# Nanobody swaps against a Bacteroidota Fe-S-oxidoreductase

Target, an Fe-S-oxidoreductase from Bacteroidota: MDLYADWQKNAKSKYKENQTFLKRLKKVKKGKQIDQIVNNADEDAFDKFDCLTCANCCKTISPVVTATDVKRIAKHFRMKETEVISEYMRVDSDGDYVMNRQPCPFLGADNYCSIYEARPKACREYPLTQNQGFNQRPALHARNTLTCPVVFHVVKELKDKL

Starting nanobody, numbered sequentially rather than by an antibody scheme: EVQLQASGGGLVQAGGSLRLSCAASRSSSSIIYWGWYRQAPGKQRELVASIFKSGHTRYPDSVKGRFAISRDNAENTVYLQMNSLKPEDTAVYYCNTELNHGKEFWGQGTQVTVSS

In silico complex, binder last:
């Protein structure tokens, strides 16, 4: 079963199990070992899975957009920064700019990001599985199992190897 | 770590053609994107072509129809075919790749000079 099909079938039904596992994992003092397993599983998953054709994060998540991201996007469109903000963004409850709608306004009809080369830092780094200290972020990774087939796979591999 | 080697630049008359190459030091199944950029003196670097792992390509209007990006997966190389060259295409041309999670690598540039 490929990663996308397995995720579609099982992610919601496994959510409570995965959440409990990740909370338990936070208490484990083997962070370096855990990061190594995660990095290997992450690389294996992306070898088998084309994130650019999935686009589920673009359809369902409002990424944070930094001031530096706004400047880069404005340059891309040859627009003023204030125009980029007013057209595409809103302020969330934390005071951050985020995209003002879902699906993302830049998700193209071809299912690719229309501003790929200028996309926000948050989009480039999503889903953050390769950031050091994986087991210190249980809530983040649990939520991301519901939005990203790669995260679901990484958690599955951790459960199998620990 | 991916090292990129760009080549194929040179001097060409307006209306002529050049083919640039960008060879990657190793195969990586995590490479999801290749881009060609150019930078003329005193100007900012700009994208001129991109190709995704799927084969999907994109071009800005300034070069659309004149430039074509392609890749050879067996040789870990991408090419930029530049036709109908104009003096305003004169620049240093750079290639890059992106891996998953936003990791990117850049090649050294190759000079393209188009004489009128």
């Amino acid at each position: 079963m490929d990663l996308y099909a397995d995720w579609q079938k099982n992610a919601k039904s496994k959510y409570k199990e995965n959440q409990t596992f990740l909370k338990r994992l936070k208490k484990v003092k083997k962070g370096k070992q855990i990061d190594q397993i995660v990095n290997n599983a992450d690389e294996d998953a992306f070898d088998k899975f084309d994130c650019l054709t999935c686009a589920n994060c673009c359809k369902t998540i409002s990424p944070v957009v930094t001031a530096t991201d706004v400047k880069r996007i404005a340059k891309h469109f040859r627009m003023k920064e204030t125009e980029v903000i007013s057209e595409y963004m809103r302020v969330d409850s934390d005071g951050d700019y985020v995209m003002n709608r879902q699906p993302c306004p830049f998700l193209g009809a071809d299912n690719y990001c229309s501003i790929y080369e200028a996309r926000p830092k948050a989009c480039r780094e999503y889903p953050l599985t390769q950031n050091q200290g994986f087991n210190q972020r249980p809530a983040l990774h649990a939520r991301n199992t519901l939005t990203c087939p790669v995260v679901f796979h990484v958690v599955k591999e951790l459960k199998d190897k620990l | 770590e991916v090292q990129l080697q760009a080549s194929g630049g040179g001097l060409v008359q307006a209306g002529g053609s050049l083919r640039l190459s960008c060879a990657a030091s190793r195969s990586s199944s995590s490479i999801i994107y290749w881009g060609w950029y150019r930078q003329a003196p005193g100007k900012q670097r700009e994208l001129v072509a991109s190709i995704f792992k799927s084969g999907h390509t994109r071009y800005p209007d300034s070069v659309k129809g004149r430039f074509a990006i392609s890749r050879d997966n067996a040789e870990n190389t991408v090419y930029l075919q530049m036709n109908s060259l104009k003096p305003e295409d004169t620049a240093v041309y750079y290639c890059n790749t992106e891996l998953n999670h936003g990791k990117e690598f850049w090649g050294q540039g190759t000079q393209v000079t188009v004489s009128s």

All structures and binding outcomes here are computed predictions, not measurements.

## His56Phe

The binder's His56, in CDR2, hydrogen-bonds to target Asp110 and rests against target Tyr112. How does a design with phenylalanine here bind compared with the starting nanobody?

Result: It is predicted to bind about as well, so the starting nanobody remains the current lead. Phe56 keeps the Tyr112 contact without the hydrogen bond, suggesting that this bond adds little.

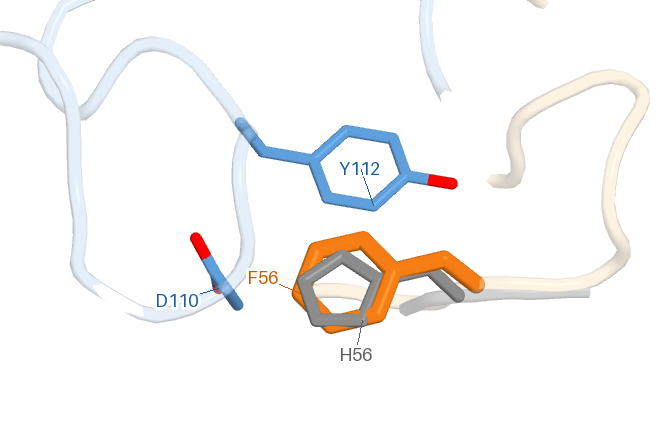
His56Phe, with the old side chain in gray, the new one in orange, and target Asp110 and Tyr112 in blue. Each close-up shows one of several predicted models, with close polar atoms joined by dashes; the description keeps to bonds found in a majority of the models.

## Asn100Arg

In CDR3, the binder's Asn100 lies against target Phe46. Should a swap to arginine be avoided?

Result: No, it boosts predicted binding, and this design becomes the current lead. Arg100 contacts target Asp42, Glu43 and Phe46, forming a salt bridge with Asp42 and a hydrogen bond to target Asn39. A long, positive side chain probably suits this acidic patch. Nearby, binder His101 replaces Lys103 as the hydrogen-bond partner of target Gln130.

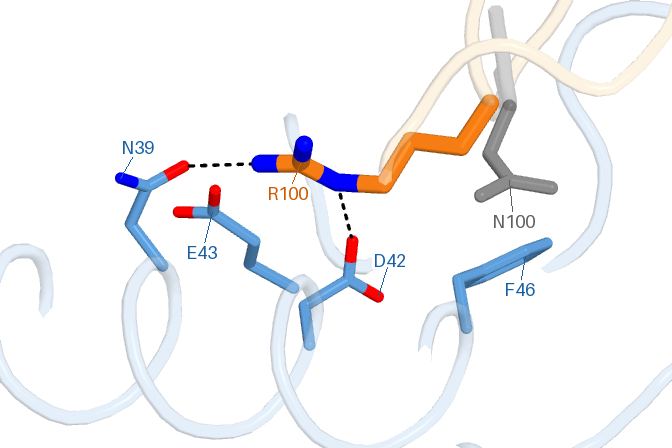
Asn100Arg, with target Asn39, Asp42, Glu43 and Phe46.

## Ile32Arg

The binder's Ile32, in CDR1, only grazes target Phe46 and Tyr116. Does arginine here undermine what the current lead does well?

Result: No, it is predicted to build on it, and the swap is carried forward. Arg32 reaches target Leu52, and binder His101 gains a hydrogen bond to the backbone of target Glu125. These gains apparently outweigh the like charge of nearby target Arg119.

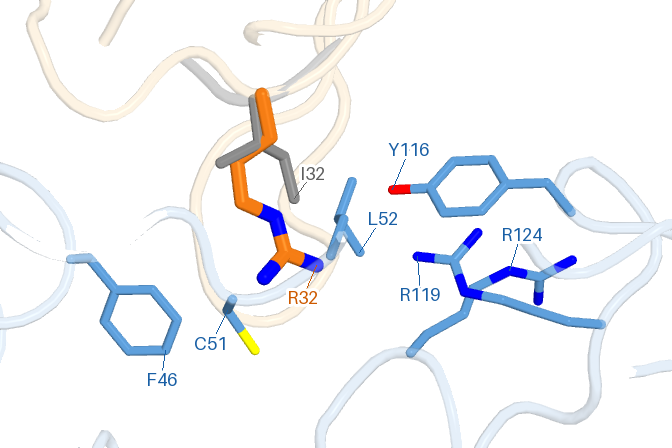
Ile32Arg, with target Phe46, Leu52, Tyr116 and Arg119.

## Tyr33Trp

The binder's Tyr33, in CDR1, sits against target Tyr116 and Glu117 and hydrogen-bonds to the latter. Would tryptophan make the binder better?

Result: Probably not; it looks worse in the prediction, and the current lead stays. Trp33 still meets Tyr116 but loses Glu117, likely because it lacks tyrosine's well-placed hydroxyl.

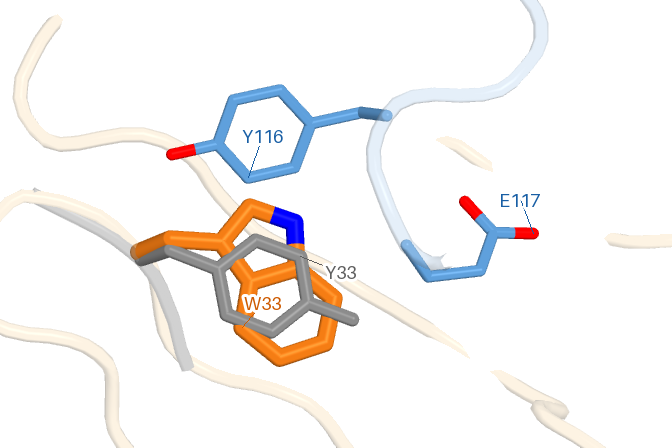
Tyr33Trp, with target Tyr116 and Glu117.

## Ser29Asp

The binder's Ser29, in CDR1, hydrogen-bonds to target Asp47. How does the aspartate variant bind compared with the current lead?

Result: It is predicted to bind more tightly and becomes the current lead. Asp29 leaves Asp47 for target Glu43, hydrogen-bonding through its own backbone. Binder Ser28 also bonds to Glu43, and binder Gly102 adds a backbone hydrogen bond to target Arg124. Since Asp29 and Glu43 are both negative, the benefit may come from the rearranged bonds rather than the charge.

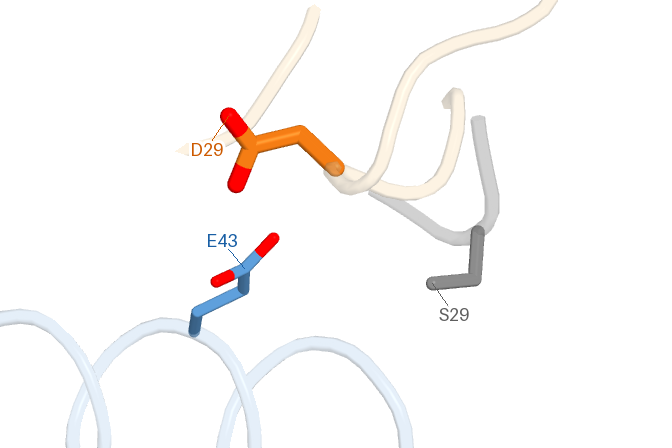
Ser29Asp beside target Glu43, with the old binder laid onto the new pose.

## Tyr33Ser

Binder Tyr33 offers its ring to target Tyr116 and its hydroxyl to target Glu117. Should serine, which has a hydroxyl but no ring, be avoided?

Result: Yes, predicted binding drops sharply, and the swap is discarded. Ser33 hardly reaches Tyr116 and appears too short to bond with Glu117. Binder Arg26 gains a salt bridge to target Glu43, while binder Ser28 and Asp29 lose their hydrogen bonds to it.

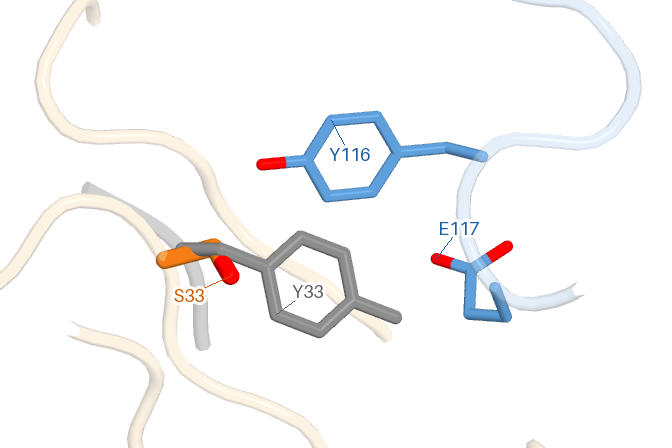
Tyr33Ser, with target Tyr116 and Glu117.

## Ser30Asp

The binder's Ser30, in CDR1, just brushes target Phe46 and Asp47. Does aspartate here undermine the current lead?

Result: Yes, modelled binding weakens, so serine stays. Asp30 finds no steady partner, binder Ser28 and Asp29 lose their bonds to target Glu43, and Asp29 ends up near Asp47. Further negative charge is probably unwelcome beside this acidic helix.

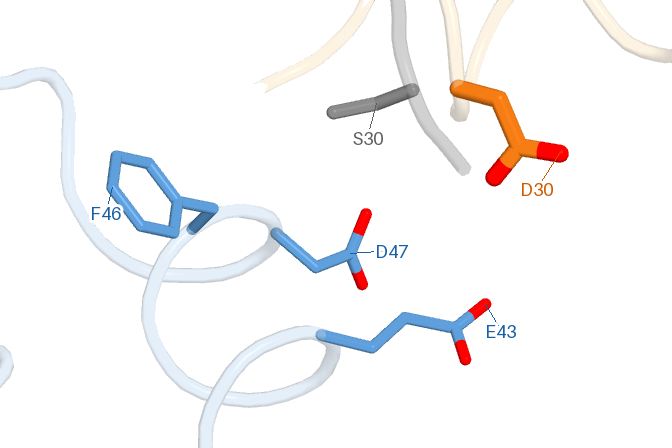
Ser30Asp, with target Glu43, Phe46 and Asp47.

## Gly102Tyr

The binder's Gly102, in CDR3, hydrogen-bonds through its backbone to target Arg124. Would tyrosine make the binder better?

Result: Probably not; the prediction looks far worse, and glycine is kept. Tyr102 leans on target Arg124 and Glu125, but the backbone bonds vanish, as do CDR1's bonds to target Glu43. A bulky side chain likely holds the backbones apart.

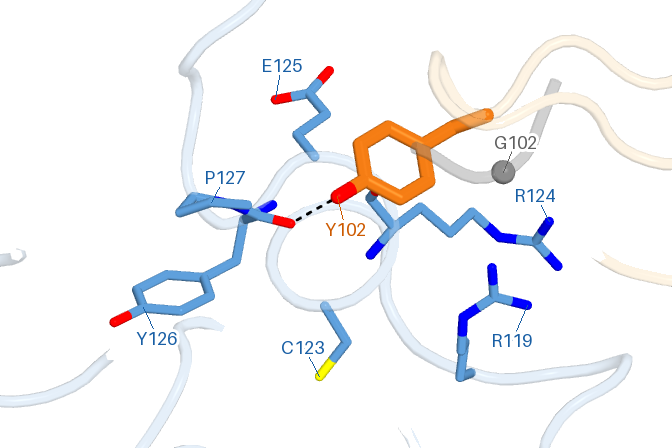
Gly102Tyr, with target Arg119, Arg124, Glu125 and Pro127.

## Tyr33Phe

Binder Tyr33 touches target Tyr116 and hydrogen-bonds to target Glu117. How does a design with phenylalanine, the same ring without the hydroxyl, compare with the current lead?

Result: It is predicted to bind more weakly and is set aside. Phe33 keeps Tyr116 but loses Glu117, which points to a real contribution from the hydroxyl. CDR1's bonds to target Glu43 also disappear.

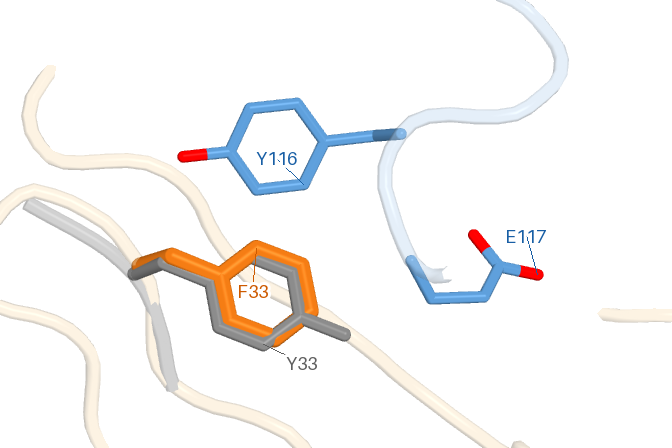
Tyr33Phe, with target Tyr116 and Glu117.

## Glu98Gln

The binder's Glu98, in CDR3, forms salt bridges with target Arg119 and Arg124, and both touches and hydrogen-bonds to target Tyr116. Should glutamine be avoided here?

Result: Yes, predicted binding falls steeply, so glutamate stays. Gln98 makes only a hydrogen bond to Arg119, and CDR1's bonds to target Glu43 are lost. Glutamine is about the same size, so the missing charge is the likely cause.

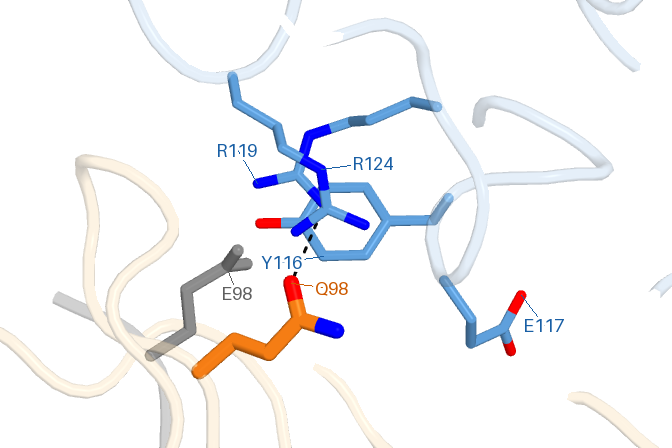
Glu98Gln, with target Tyr116, Glu117, Arg119 and Arg124.

## Glu98Thr

Binder Glu98 engages target Tyr116, Arg119 and Arg124. Does threonine in its place undermine the current lead?

Result: Yes, severely in the prediction, and the swap is dropped. Thr98 only skims Arg119, and seems both too short and too neutral for this basic site. Binder Arg32 gains contact with target Phe46, but CDR1's bonds to target Glu43 go.

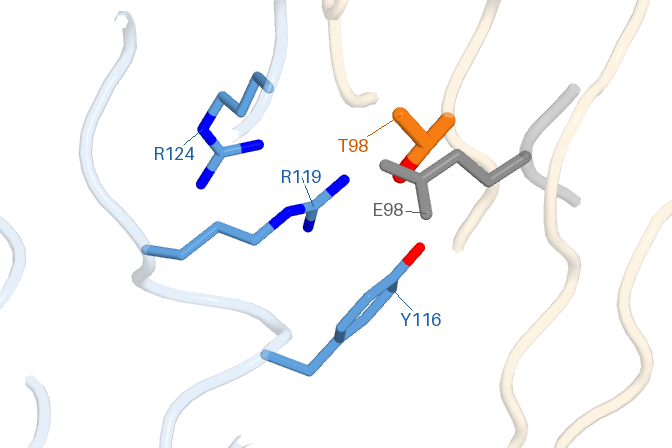
Glu98Thr, with target Tyr116, Arg119 and Arg124.

## Glu98Trp

Besides pairing with the target's arginines, binder Glu98 lies against the aromatic target Tyr116. Would tryptophan make the binder better?

Result: Probably not; modelled binding looks far worse, and the current lead stands. Trp98 contacts target Tyr116 and Arg124 without salt bridges, and binder Arg32 shifts from target Leu52 to Phe46. Bulk apparently cannot replace charge pairing.

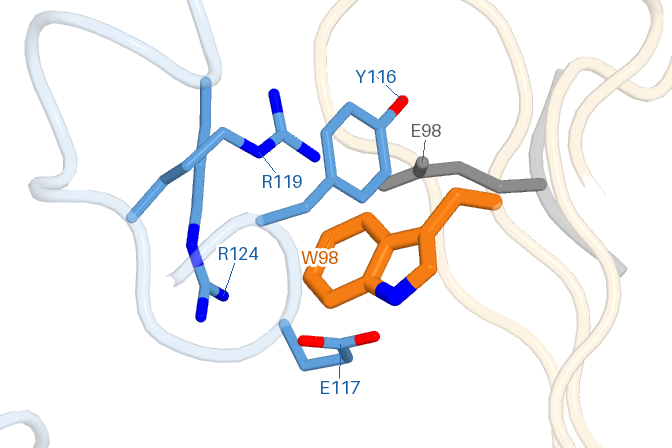
Glu98Trp, with target Tyr116, Glu117, Arg119 and Arg124.

## Gly102Met

Binder Gly102 holds target Arg124 through backbone hydrogen bonds. How does a design with flexible methionine here bind compared with the current lead?

Result: It is expected to bind far more weakly and is not kept. Like tyrosine, Met102 touches target Arg124 and Glu125 while the backbone bonds and CDR1's bonds to target Glu43 are lost. Even a flexible side chain seems to crowd this spot.

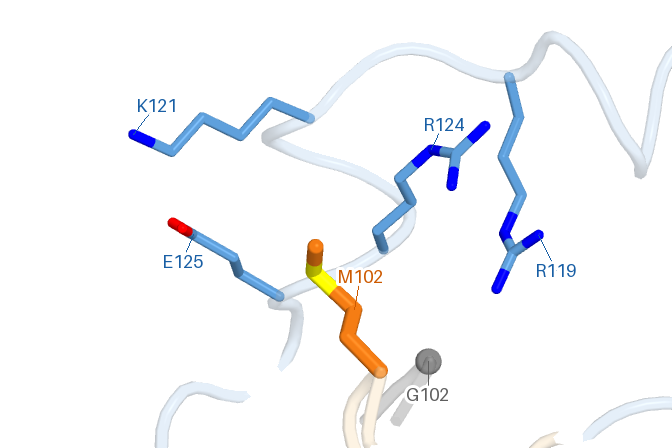
Gly102Met, with target Arg119, Lys121, Arg124 and Glu125.

## Arg32Gly

Binder Arg32, in CDR1, rests on target Leu52. Should a swap to glycine be avoided?

Result: Yes, computed binding drops, so arginine remains. Gly32 has no steady contact with the target. Together with the isoleucine comparison, this suggests that reaching Leu52 is useful.

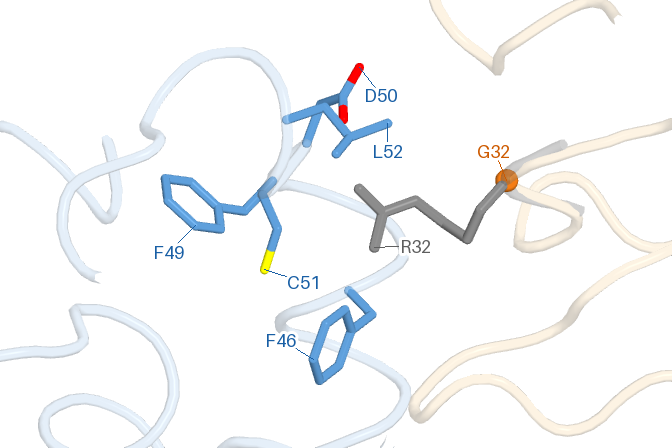
Arg32Gly, with target Phe46, Phe49, Asp50, Cys51 and Leu52.

## Ser28Glu

Binder Ser28, in CDR1, hydrogen-bonds to target Glu43. Does glutamate here undermine what the current lead does well?

Result: Yes, predicted binding suffers, and serine is retained. Glu28 makes no lasting contact, binder Asp29 leaves Glu43, and binder Gly102 loses a backbone bond to target Arg124. Replacing a hydrogen-bond donor with an acid probably pushes the loop away from Glu43.

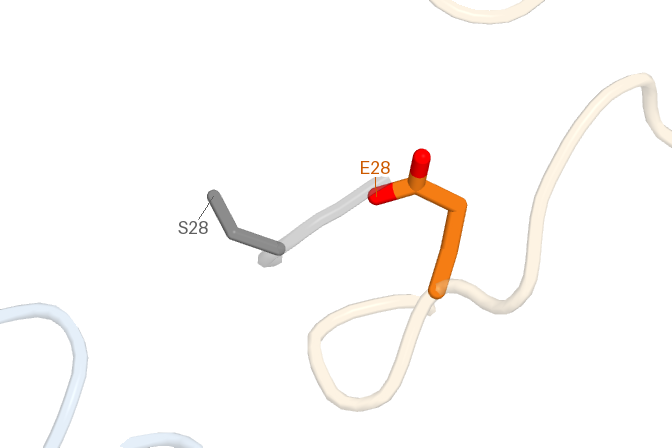
Ser28Glu, with the old binder laid onto the new pose and no target residue near enough to draw.

## Ser50Arg

In the current lead, binder Ser50 in CDR2 makes only slight contact with target Glu117. Would arginine make the binder better?

Result: Probably not; the prediction looks far worse, and the swap is discarded. The nanobody adopts a different pose, with Arg50 forming a salt bridge to target Asp47. Arginine may be too large for the original arrangement.

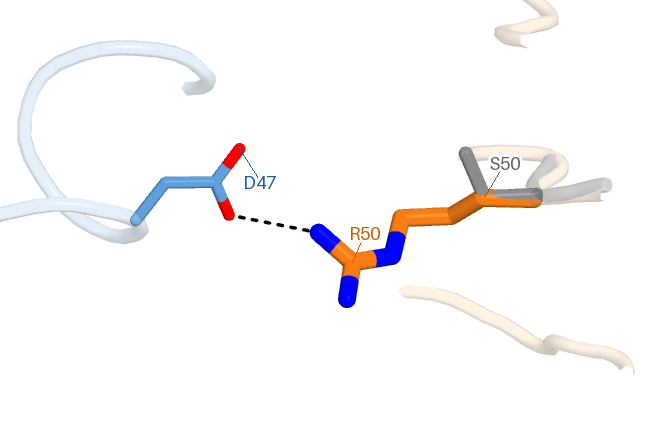
Ser50Arg beside target Asp47, with the old binder laid onto the new pose.

## Tyr33His

Binder Tyr33 spans target Tyr116 and Glu117. How does a design with histidine, a smaller polar ring, bind compared with the current lead?

Result: It is predicted to bind far more weakly, so tyrosine stays. His33 touches Tyr116 but not Glu117. CDR1's bonds to target Glu43 are lost, though binder Arg32 gains one to the backbone of target Arg124. Losing Glu117 likely hurts, but the contacts do not clearly explain why histidine fares worse than phenylalanine.

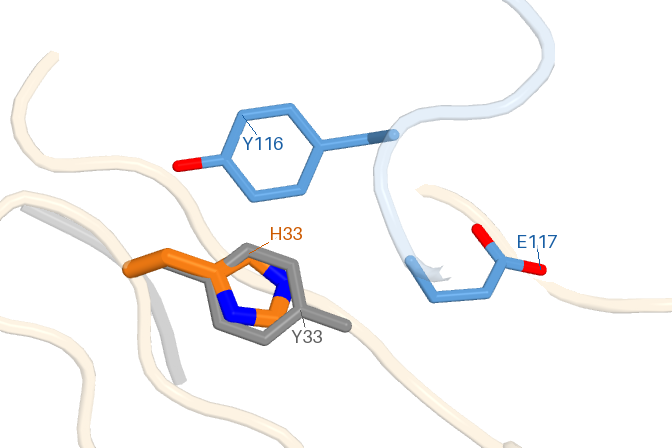
Tyr33His, with target Tyr116 and Glu117.

## Asn100Arg + Ile32Arg + Ser29Asp

The best design overall carries these swaps and is predicted to bind far better than the starting nanobody: EVQLQASGGGLVQAGGSLRLSCAASRSSDSIRYWGWYRQAPGKQRELVASIFKSGHTRYPDSVKGRFAISRDNAENTVYLQMNSLKPEDTAVYYCNTELRHGKEFWGQGTQVTVSS

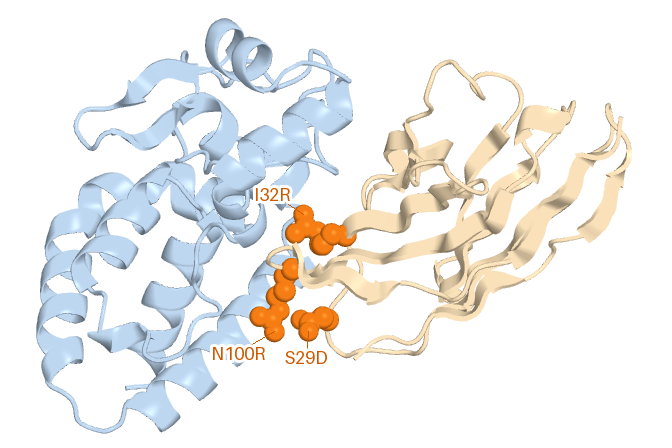
The final complex, with the target in pale blue, the binder in pale orange and the side chains that differ from the start as orange spheres.

## What this target wants from a binder

The predictions favor keeping the binder's Tyr33, Glu98 and Gly102. Position 33 needs a ring for target Tyr116 and a hydroxyl for target Glu117. Position 98 needs a negative charge for target Arg119 and Arg124, while glycine at 102 appears to let the backbone approach Arg124.

They also favor arginine at binder position 100, facing target Asp42, and at 32, reaching target Leu52. Binder Ser28 and Asp29 do well beside target Glu43, although their bonds vanish in many variants and may be fragile. Binder position 56 accepts either histidine or phenylalanine against target Tyr112.

In the binder, the predictions argue against additional acids at 28 or 30, glycine at 32, arginine at 50, neutral residues at 98 and bulky side chains at 102.